A nanobody against the UPF0637 protein LSEI_1198

The surface covered by this nanobody had two neighbouring parts. One was a helix near the target's amino terminus, offering nonpolar side chains and a lysine. The other, from much later in the chain, was an acidic loop running into a helical stretch with an exposed proline. The target was the UPF0637 protein LSEI_1198 of Lacticaseibacillus paracasei.

Here is its sequence: MVLFTLEDFAVFKATTLATRMHLIREQLDPKFAEAATVIVPLLQTDQQQAIYSHIAKHQRRYRNPPPNTWVAFSTSSRGYKMVPHLALGFWDDRLFLWLSVLRESKPASRVLTGITAMATTLPGKWQVAGEHTDKAMLPLTSANLATVGARFQTIKKAEFLLGKVYLADDPIWADPVRLWQDIQQRVVALKPMFDQLVQNV

And here is the starting nanobody, 117 residues long: QLQLVESGGGLVQAGGSMRLSCAASGSIAGYIMGWHRQAPGKQRELVAAIGSSEELYDDSVKGRFTISRDNTKNTVYLQMNSLKVEDTAVYYCARYGGAYDFGKIYWGQGTQVTVSS

Predicted structure:
């Protein structure tokens, strides 16, 4: 069982590249690997293409410690940015689960066929965002989905993210078992949209 | 060291109401606060937790208990309505640490709640 806890945010207290990378590799990456053993099968159900996990390596950093870290899930053994993917990760103030279409995988039409209709059927609280490197997000509502979708269509570099963000002050952190159960339930809820995006590539 | 002191416990008849208070010796603003309980022979279990704007309840108390906070008084409350004998336990206040406290949890000493049939 994977337990993400408030203690996991402590890796971001390290102010140097070397120390933060050591803590990420020792404390978070093993949890991402264990989470992948559960999430990959959930995504693989009825999926014709193999699902791969990709843990962020941060290999191109020379001076500045990374502000976030993650594991991504995609149909590409080579990576995740060039295809639709699911990402589970941390910033210093949140755990996120994003279904993502980044600028590198944006269709020429700039239209994500079927995704709006599926998103309107999601139960519970969700968020949408337009840029994966920015913490800014909006509650998933019809109006906000339309706003993010319109920006995605009209601005070349705009991205599409739909998912759930667990801010560090969310009371669910008082119950790490429930948090992990909720993450799994949300992966299952996102799967139809993930499959639709993969089919459209 | 942060200290948490619970009060308001005692004896109450089934169907009755009771309000617990938890006074903190320091700021609670920005922290998750919670109430746990431990019945005789059982493990301590989460009852309710409150963040900045959201609340979480155990299914056994949802609709009957309400957690609230007053950050200006550094106090957390648990309003308990429609009490059942099964709610008999020692109730503990908790403040959950974040990255700044490396996830440390601060516990109160507890207050007894006894629900008679």
């Amino acid at each position: 069982m994977v337990l993400f806890t408030l203690e996991d945010f402590a890796v971001f207290k390290a102010t140097t590249l070397a120390t933060r990378m050591h803590l990420i590799r020792e404390q978070l990456d093993p949890k991402f690997a264990e989470a992948a053993t559960v999430i990959v099968p959930l995504l693989q159900t009825d999926q014709q293409q193999a699902i791969y996990s990709h843990i962020a390596k941060h290999q191109r950093r020379y001076r500045n410690p990374p502000p976030n870290t993650w594991v991504a899930f995609s149909t590409s053994s080579r990576g995740y940015k060039m295809v639709p993917h699911l990402a589970l990760g941390f910033w210093d103030d949140r755990l996120f689960l994003w279904l993502s279409v980044l600028r590198e995988s944006k269709p020429a039409s700039r239209v994500l066929t079927g995704i709006t209709a599926m998103a309107t059927t999601l139960p519970g609280k969700w968020q949408v965002a337009g840029e994966h490197t920015d913490k800014a997000m909006l509650p998933l509502t019809s109006a906000n989905l339309a706003t993010v979708g319109a920006r995605f269509q009209t601005i070349k570099k705009a991205e599409f993210l739909l998912g759930k963000v667990y801010l560090a002050d969310d009371p669910i952190w008082a119950d790490p078992v429930r948090l992990w159960q909720d993450i799994q339930q949300r992966v299952v809820a996102l799967k139809p949209m993930f499959d639709q995006l993969v089919q459209n590539v | 060291q942060l200290q948490l002191v619970e009060s308001g416990g005692g004896l109450v008849q089934a169907g009755g109401s009771m309000r617990l208070s938890c006074a903190a010796s320091g700021s609670i603003a920005g922290y998750i606060m919670g109430w746990h309980r431990q019945a005789p022979g059982k493990q301590r279990e989460l009852v309710a937790a409150i963040g900045s704007s959201e609340e979480l309840y155990d299914d056994s108390v949802k609709g009957r208990f309400t957690i609230s906070r007053d950050n200006t008084k550094n106090t957390v409350y648990l309003q308990m309505n429609s009490l059942k004998v099964e709610d008999t336990a020692v109730y503990y206040c908790a403040r959950y640490g974040g990255a700044y406290d490396f996830g440390k949890i601060y516990w109160g000493q507890g207050t007894q709640v006894t629900v008679s049939s």

Numbering runs sequentially along each chain and follows no antibody scheme. However believable they sound, the structures and binding effects were all computed, and none was measured.

At the start, the binder's Ile32 in CDR1 and Ala49, Glu54 and Leu56 in CDR2 surrounded the target's Pro171. The binder's Leu46 and Tyr96 rested on target Ala174, while CDR3 residues 99, 100 and 102 met the amino-terminal helix. Each variant was made from the best design so far, and its substitutions were carried forward only if predicted binding improved.

We begin with E55T in CDR2, where the glutamate only grazed the target's Pro171. Against the starting design, this variant was predicted to be an equally good binder. Threonine grazed the same proline, suggesting that the negative charge contributed little.

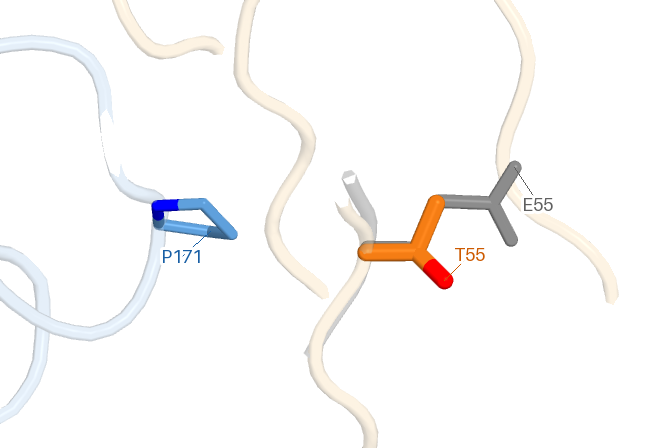
E55T beside target Pro171, with the old side chain in gray, the new one in orange and target residues in blue. Throughout, dashed lines are the polar contacts of just the one model drawn; the text goes by what most predictions agree on, which may be fewer bonds.

I50F replaced a CDR2 isoleucine that also lay at the fringe of target Pro171. For this variant, expected binding was on par with the start. The ring hardly reached the proline either, and contacts gained and lost elsewhere apparently balanced out.

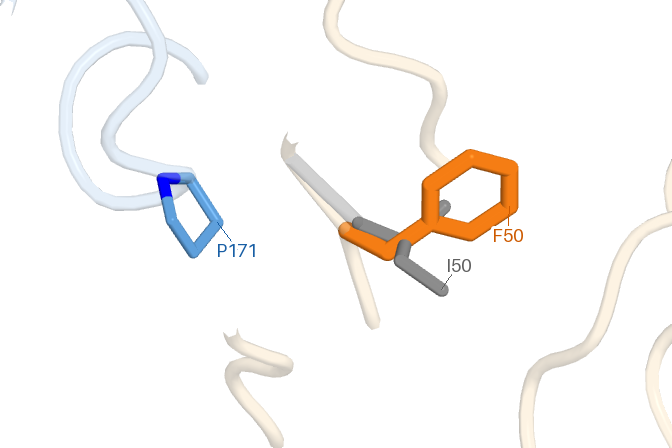
I50F, shown with target Pro171.

G103M added a side chain in CDR3, where glycine had brushed the target's Leu6 and Glu7. The predicted effect on binding, in short, was next to none. Methionine settled against target Glu7, but the binder's Phe102 left target Ala10, so one contact may simply have been traded for another.

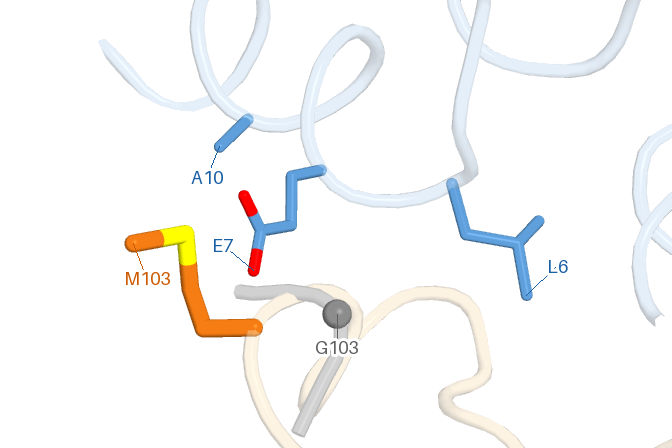
G103M with target Leu6, Glu7 and Ala10.

One variant combined S52R, Y96P, G98P and A99R. In the binder, Ser52 had hydrogen-bonded to target Asp169, Tyr96 had lain on target Ala174, Gly98 had no steady partner, and Ala99 had touched target Phe9 and Lys13. Predicted affinity after these substitutions was greatly reduced. Yet Arg52 formed a salt bridge to target Asp169, Pro96 kept the tyrosine's partner, and Arg99 reached target Leu6, Phe9, Ala10, Asp92 and Asp93. Two prolines may have strained CDR3, but no single substitution could be blamed.

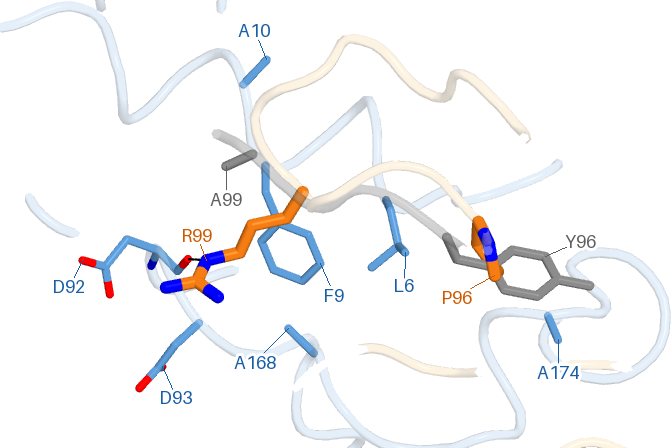
A99R and Y96P with target residues including Phe9, Asp92 and Ala174.

A49N changed a CDR2 alanine that sat against target Pro171. Basically, it pushed predicted binding downward. Asparagine still met the proline, but the binder's Leu56 lost target Pro171 and Arg178, and its Leu46 lost target Ala174. A larger, polar group probably fitted badly in this nonpolar patch.

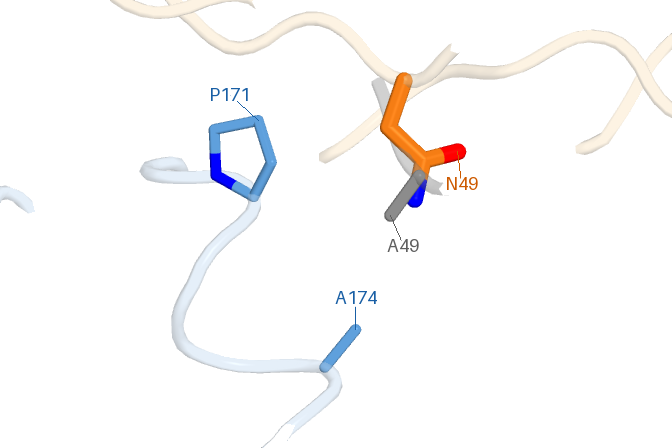
A49N beside target Pro171 and Ala174.

A99V enlarged the CDR3 alanine lying on target Phe9 and Lys13. According to the model, it probably left recognition of the target intact. Valine kept Phe9 and gave up Lys13, which gained a backbone hydrogen bond with the binder's Tyr100. There seemed to be room for a small branched group, but no reward.

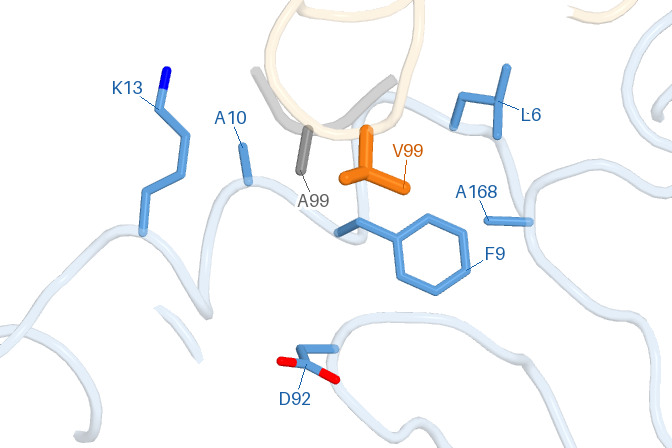
A99V among target residues including Phe9, Ala10 and Lys13.

F102Y added a hydroxyl to the CDR3 ring that rested on target Ala10. Compared with the start, still the best design so far, this variant was predicted to be the slightly stronger binder, and it was carried forward. Tyrosine kept Ala10 and also lay against target Lys13. Its longer reach may explain the small gain.

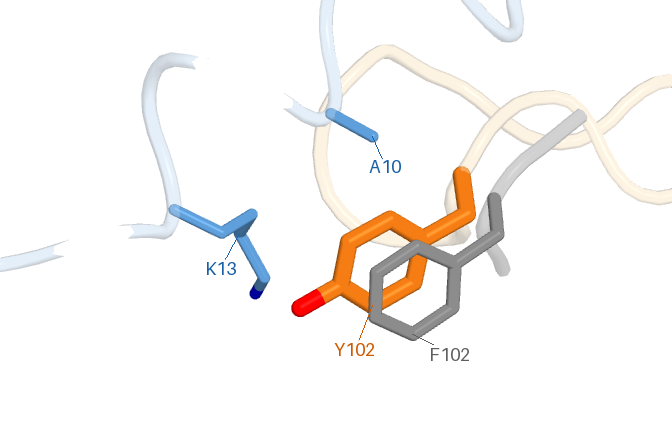
F102Y with target Ala10 and Lys13.

A99V was then tried alongside Tyr102, in a design where the alanine leaned on target Phe9. Binding was expected to match that of the best design so far. Valine held the same contact. The binder's Tyr102 picked up target Phe9 while its Tyr100 slipped off target Lys13, apparently an even exchange.

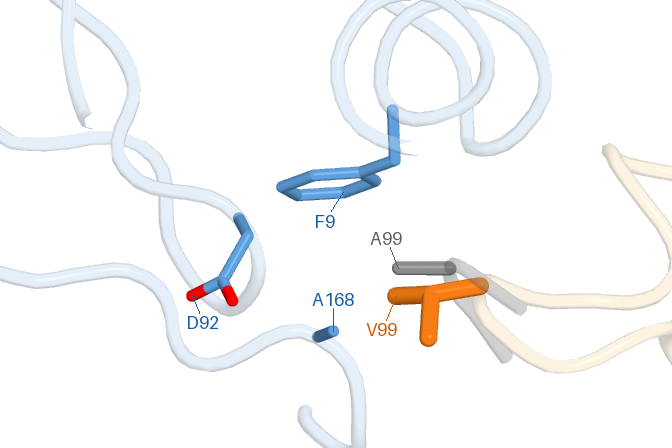
A99V with target Phe9, Asp92 and Ala168.

S52H replaced the CDR2 serine that hydrogen-bonded to target Asp169. The direction for predicted binding was downward. Histidine made only glancing contact with the aspartate, and the lost hydrogen bond was the likely cost. A short hydroxyl can meet a carboxylate where a bulky ring cannot line up.

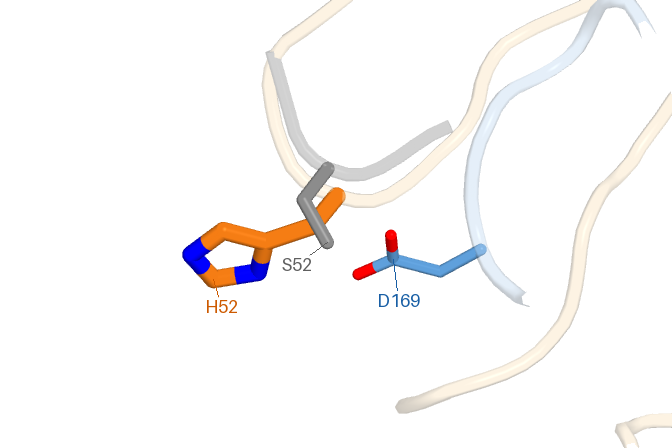
S52H beside target Asp169.

A49W, I50V, G51H and A99Y came together. The three original CDR2 residues had all skimmed target Pro171, with Ala49 also near target Ala174 and Gly51 near target Asp169, while Ala99 had rested on target Phe9. Computed affinity was sharply reduced. The model could not place this binder reliably, so its contacts could not be interpreted, though crowding by the larger side chains was a reasonable guess.

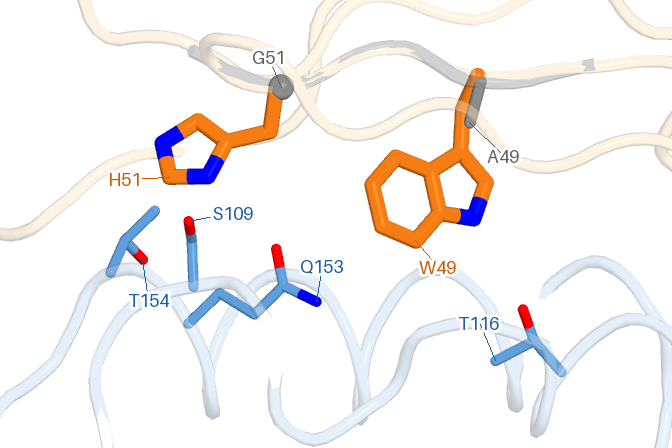
G51H and A49W, with the old binder laid onto the new pose, near target Ser109, Thr116, Gln153 and Thr154.

E55W put a large ring in place of the glutamate at the edge of target Pro171. Put simply, it drove modelled binding down. Tryptophan scarcely touched the proline, and packing against target Lys13 passed from the binder's Tyr100 to its Ala99. These contacts did not explain the loss.

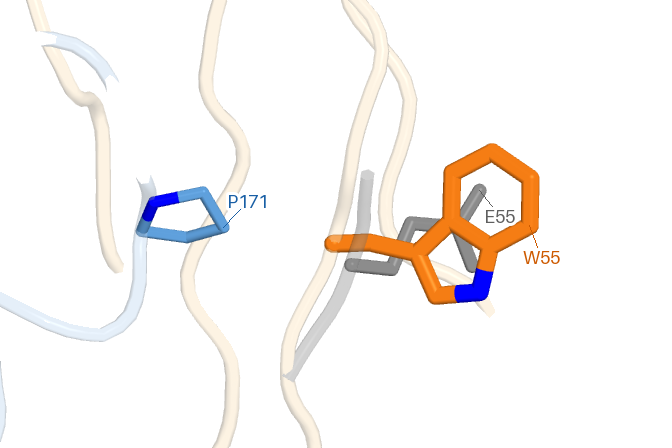
E55W, shown with target Pro171.

A49W was also made alone, replacing the alanine in light contact with target Pro171 and Ala174. In the model, it probably impaired recognition severely. Tryptophan pressed on both residues and on target Asp175, but the binder's Leu46, Leu56 and Tyr102 came away from target Ala174, Arg178 and Ala10, respectively. Together with the asparagine result, this suggested that position 49 had to stay small for its neighbours to seat.

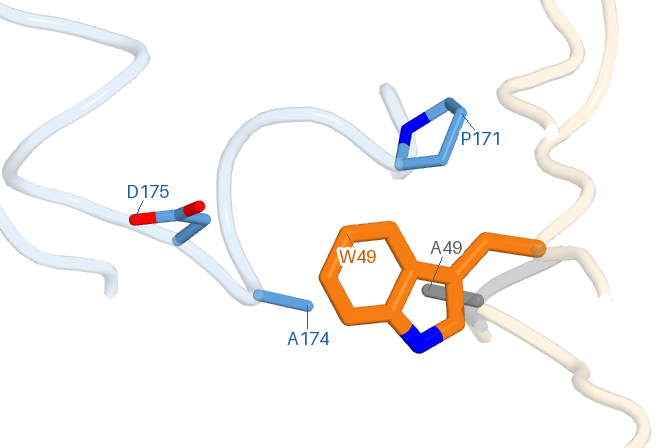
A49W with target Pro171, Ala174 and Asp175.

Y102R exchanged the tyrosine lying on target Ala10 and Lys13 for arginine. Versus the best design so far, this variant was predicted to be the stronger binder, and it took over that role. Arginine lay against target Leu6 and Phe9, and the binder's Tyr96 also reached Leu6, although its Tyr100 stopped packing against target Lys13. Arginine has a long hydrocarbon stem, so better coverage of the helix's nonpolar face was a plausible reason. It formed no salt bridge.

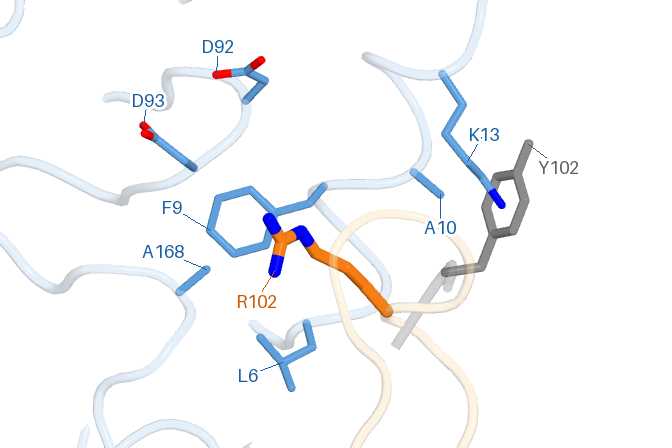
Y102R among target residues including Leu6, Phe9, Ala10 and Lys13.

R102L then removed the charge from that contact with target Leu6 and Phe9. Expected binding was level with the best design so far, so arginine stayed. Leucine covered target Leu6, Phe9, Ala10 and Lys13, supporting the idea that packing mattered more here than charge.

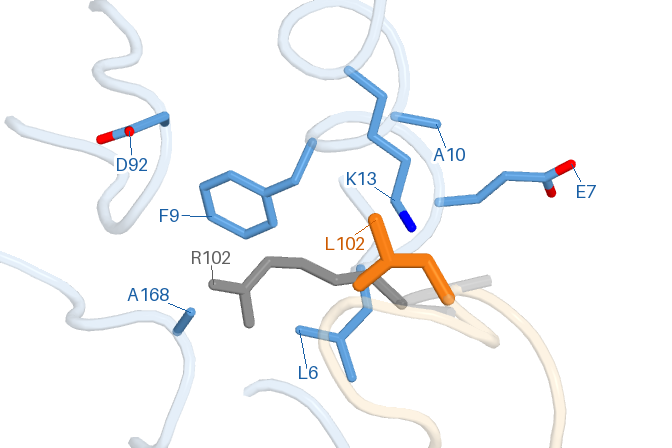
R102L among target residues including Leu6, Phe9, Ala10 and Lys13.

E55T returned in the Arg102 design, where the glutamate still just brushed target Pro171. In summary, predicted binding moved in neither direction. Threonine remained equally peripheral, and the other contacts held.

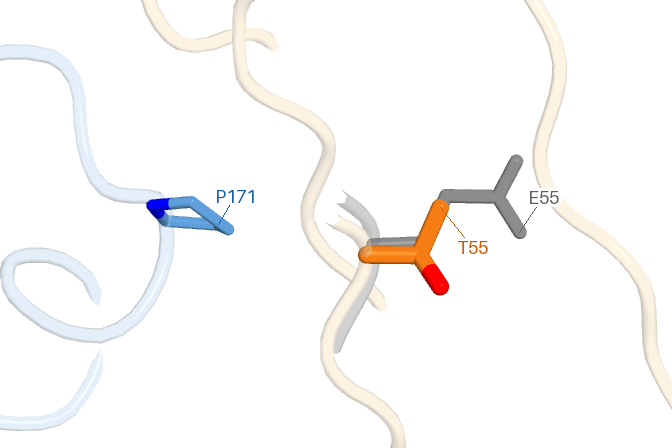
E55T beside target Pro171.

Another variant joined S53G, E54D, R102P and K104L. The binder's Ser53 and Lys104 had no lasting target contacts, and its Arg102 lay on target Leu6 and Phe9. Its Glu54 formed a salt bridge with target Lys125, touched target Pro171 and sat near the like charge of target Asp170. Predicted affinity was essentially unchanged, and the set was not kept. Asp54 lacked the salt bridge, while Pro102 met target Phe9, Ala10 and Lys13 and made a backbone-to-backbone hydrogen bond with target Glu7. Gly53 and Leu104 stayed out of contact. Gains and losses may have cancelled.

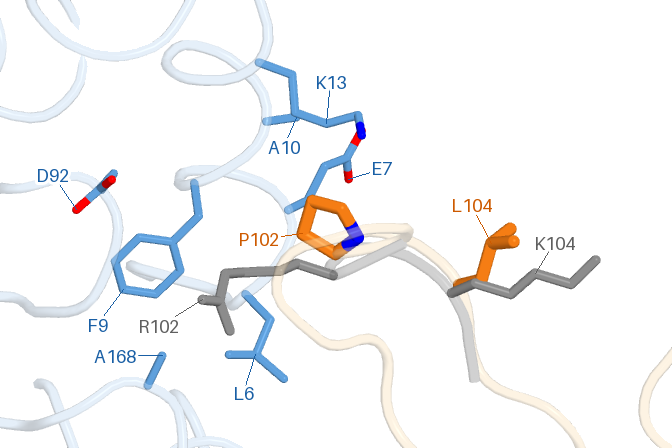
R102P and K104L with target residues including Glu7, Phe9, Ala10 and Lys13.

L56W enlarged the CDR2 leucine that lay against target Pro171 and Arg178. In essence, it sent predicted binding steeply downward. No trustworthy arrangement of the complex emerged. Perhaps the space that suited leucine could not hold an indole ring, but there were no contacts to confirm that.

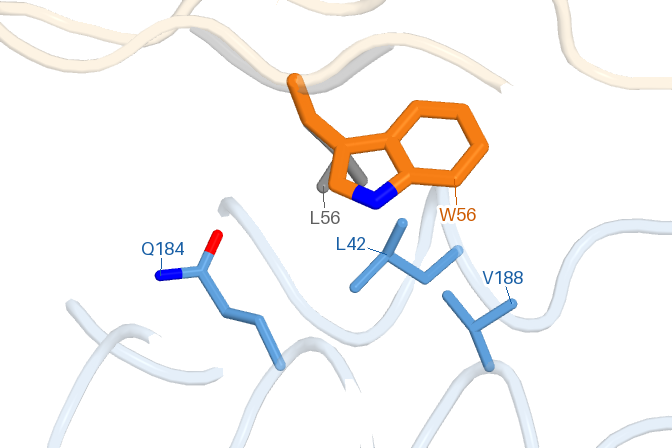
L56W, with the old binder laid onto the new pose, near target Leu42, Gln184 and Val188.

Y57Q altered the adjacent CDR2 residue, which had a backbone hydrogen bond with target Arg178. By the model's account, recognition probably stayed intact, and tyrosine was retained. Glutamine preserved the bond, although the binder's Leu56 lost its contact with target Pro171. The bond evidently did not need the aromatic ring.

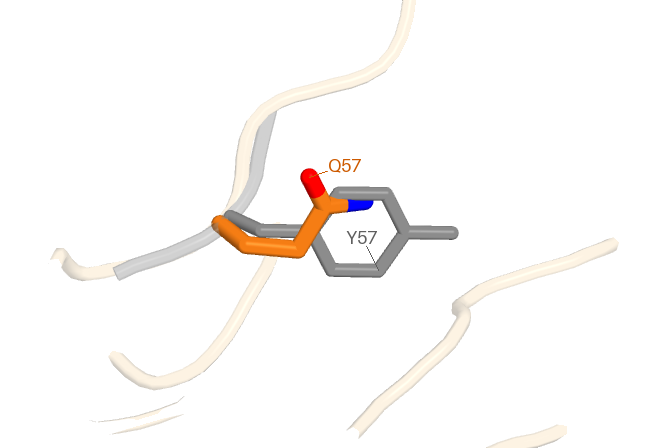
Y57Q, with no target residue close enough to be drawn.

E54D, A99V, Y100A and R102P were made together. Beforehand, the binder's Glu54 paired with target Lys125 beside Asp170 and Pro171, its Ala99 grazed target Lys13, its Tyr100 had a backbone hydrogen bond to that lysine, and its Arg102 covered target Leu6 and Phe9. Against the best design so far, this variant was predicted to be the slightly stronger binder, and all four substitutions were kept. Asp54 held the salt bridge this time, Val99 skimmed target Lys13 and Asp92, Ala100 preserved the backbone bond, and Pro102 lay on target Phe9, Ala10 and Lys13. Proline may have steadied the loop, but the credit could not be assigned to any one substitution.

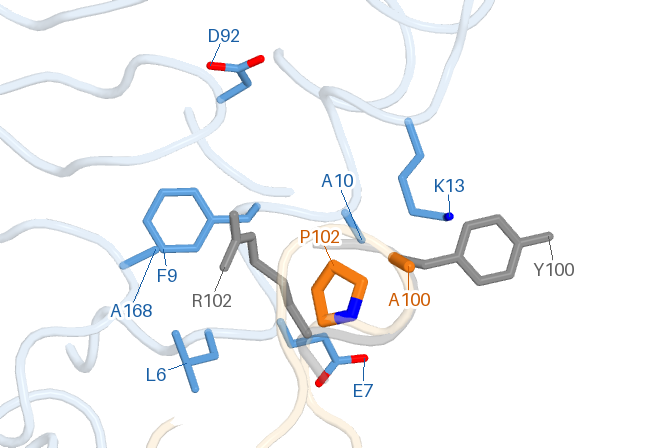
R102P and Y100A with target residues including Leu6, Phe9, Ala10 and Lys13.

That variant was the best overall. It differed from the start by E54D, A99V, Y100A and F102P, was predicted to bind far better than the start, and had a confidently modelled interface.

Here is its sequence: QLQLVESGGGLVQAGGSMRLSCAASGSIAGYIMGWHRQAPGKQRELVAAIGSSDELYDDSVKGRFTISRDNTKNTVYLQMNSLKVEDTAVYYCARYGGVADPGKIYWGQGTQVTVSS

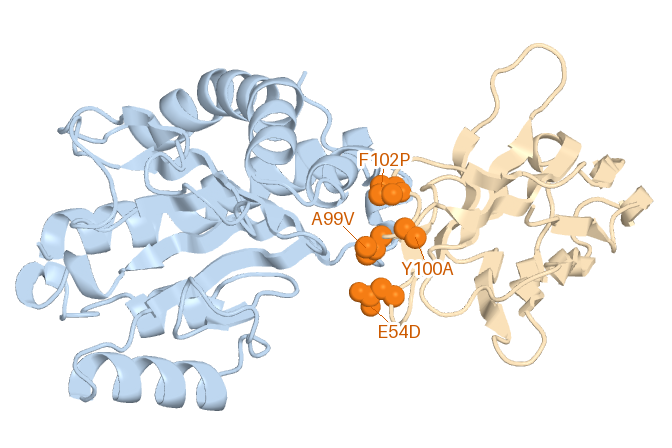
The whole final complex, with the target in pale blue, the binder in pale orange and the side chains that differ from the start as orange spheres.

So what did this target want from a binder? Around its Pro171 and Ala174, the predictions favored a close, largely nonpolar fit from the binder's Ile32, Leu46, Ala49, Leu56 and Tyr96, with a very small side chain at 49 and leucine over tryptophan at 56. At the polar rim, they favored serine at binder position 52 for a hydrogen bond to target Asp169. Either acidic residue at 54 could pair with target Lys125, and both residues tried at 57 kept the backbone bond to target Arg178.

On the amino-terminal helix, the predictions favored a residue at binder position 102 that packed across target Phe9 and its neighbours. Arginine and leucine both served, as did proline in combination with other substitutions, although tyrosine's reaching Phe9 brought no gain. Binder position 99 accepted alanine or valine, and position 100 could make its backbone bond without a ring.

The predictions argued against asparagine or tryptophan at binder position 49, histidine at 52, and tryptophan at 55 or 56, and against the combination of arginines at 52 and 99 with prolines at 96 and 98. Around the target's Pro171 especially, they favored preserving the snug fit over adding bulk, even when the larger side chain touched more of the target.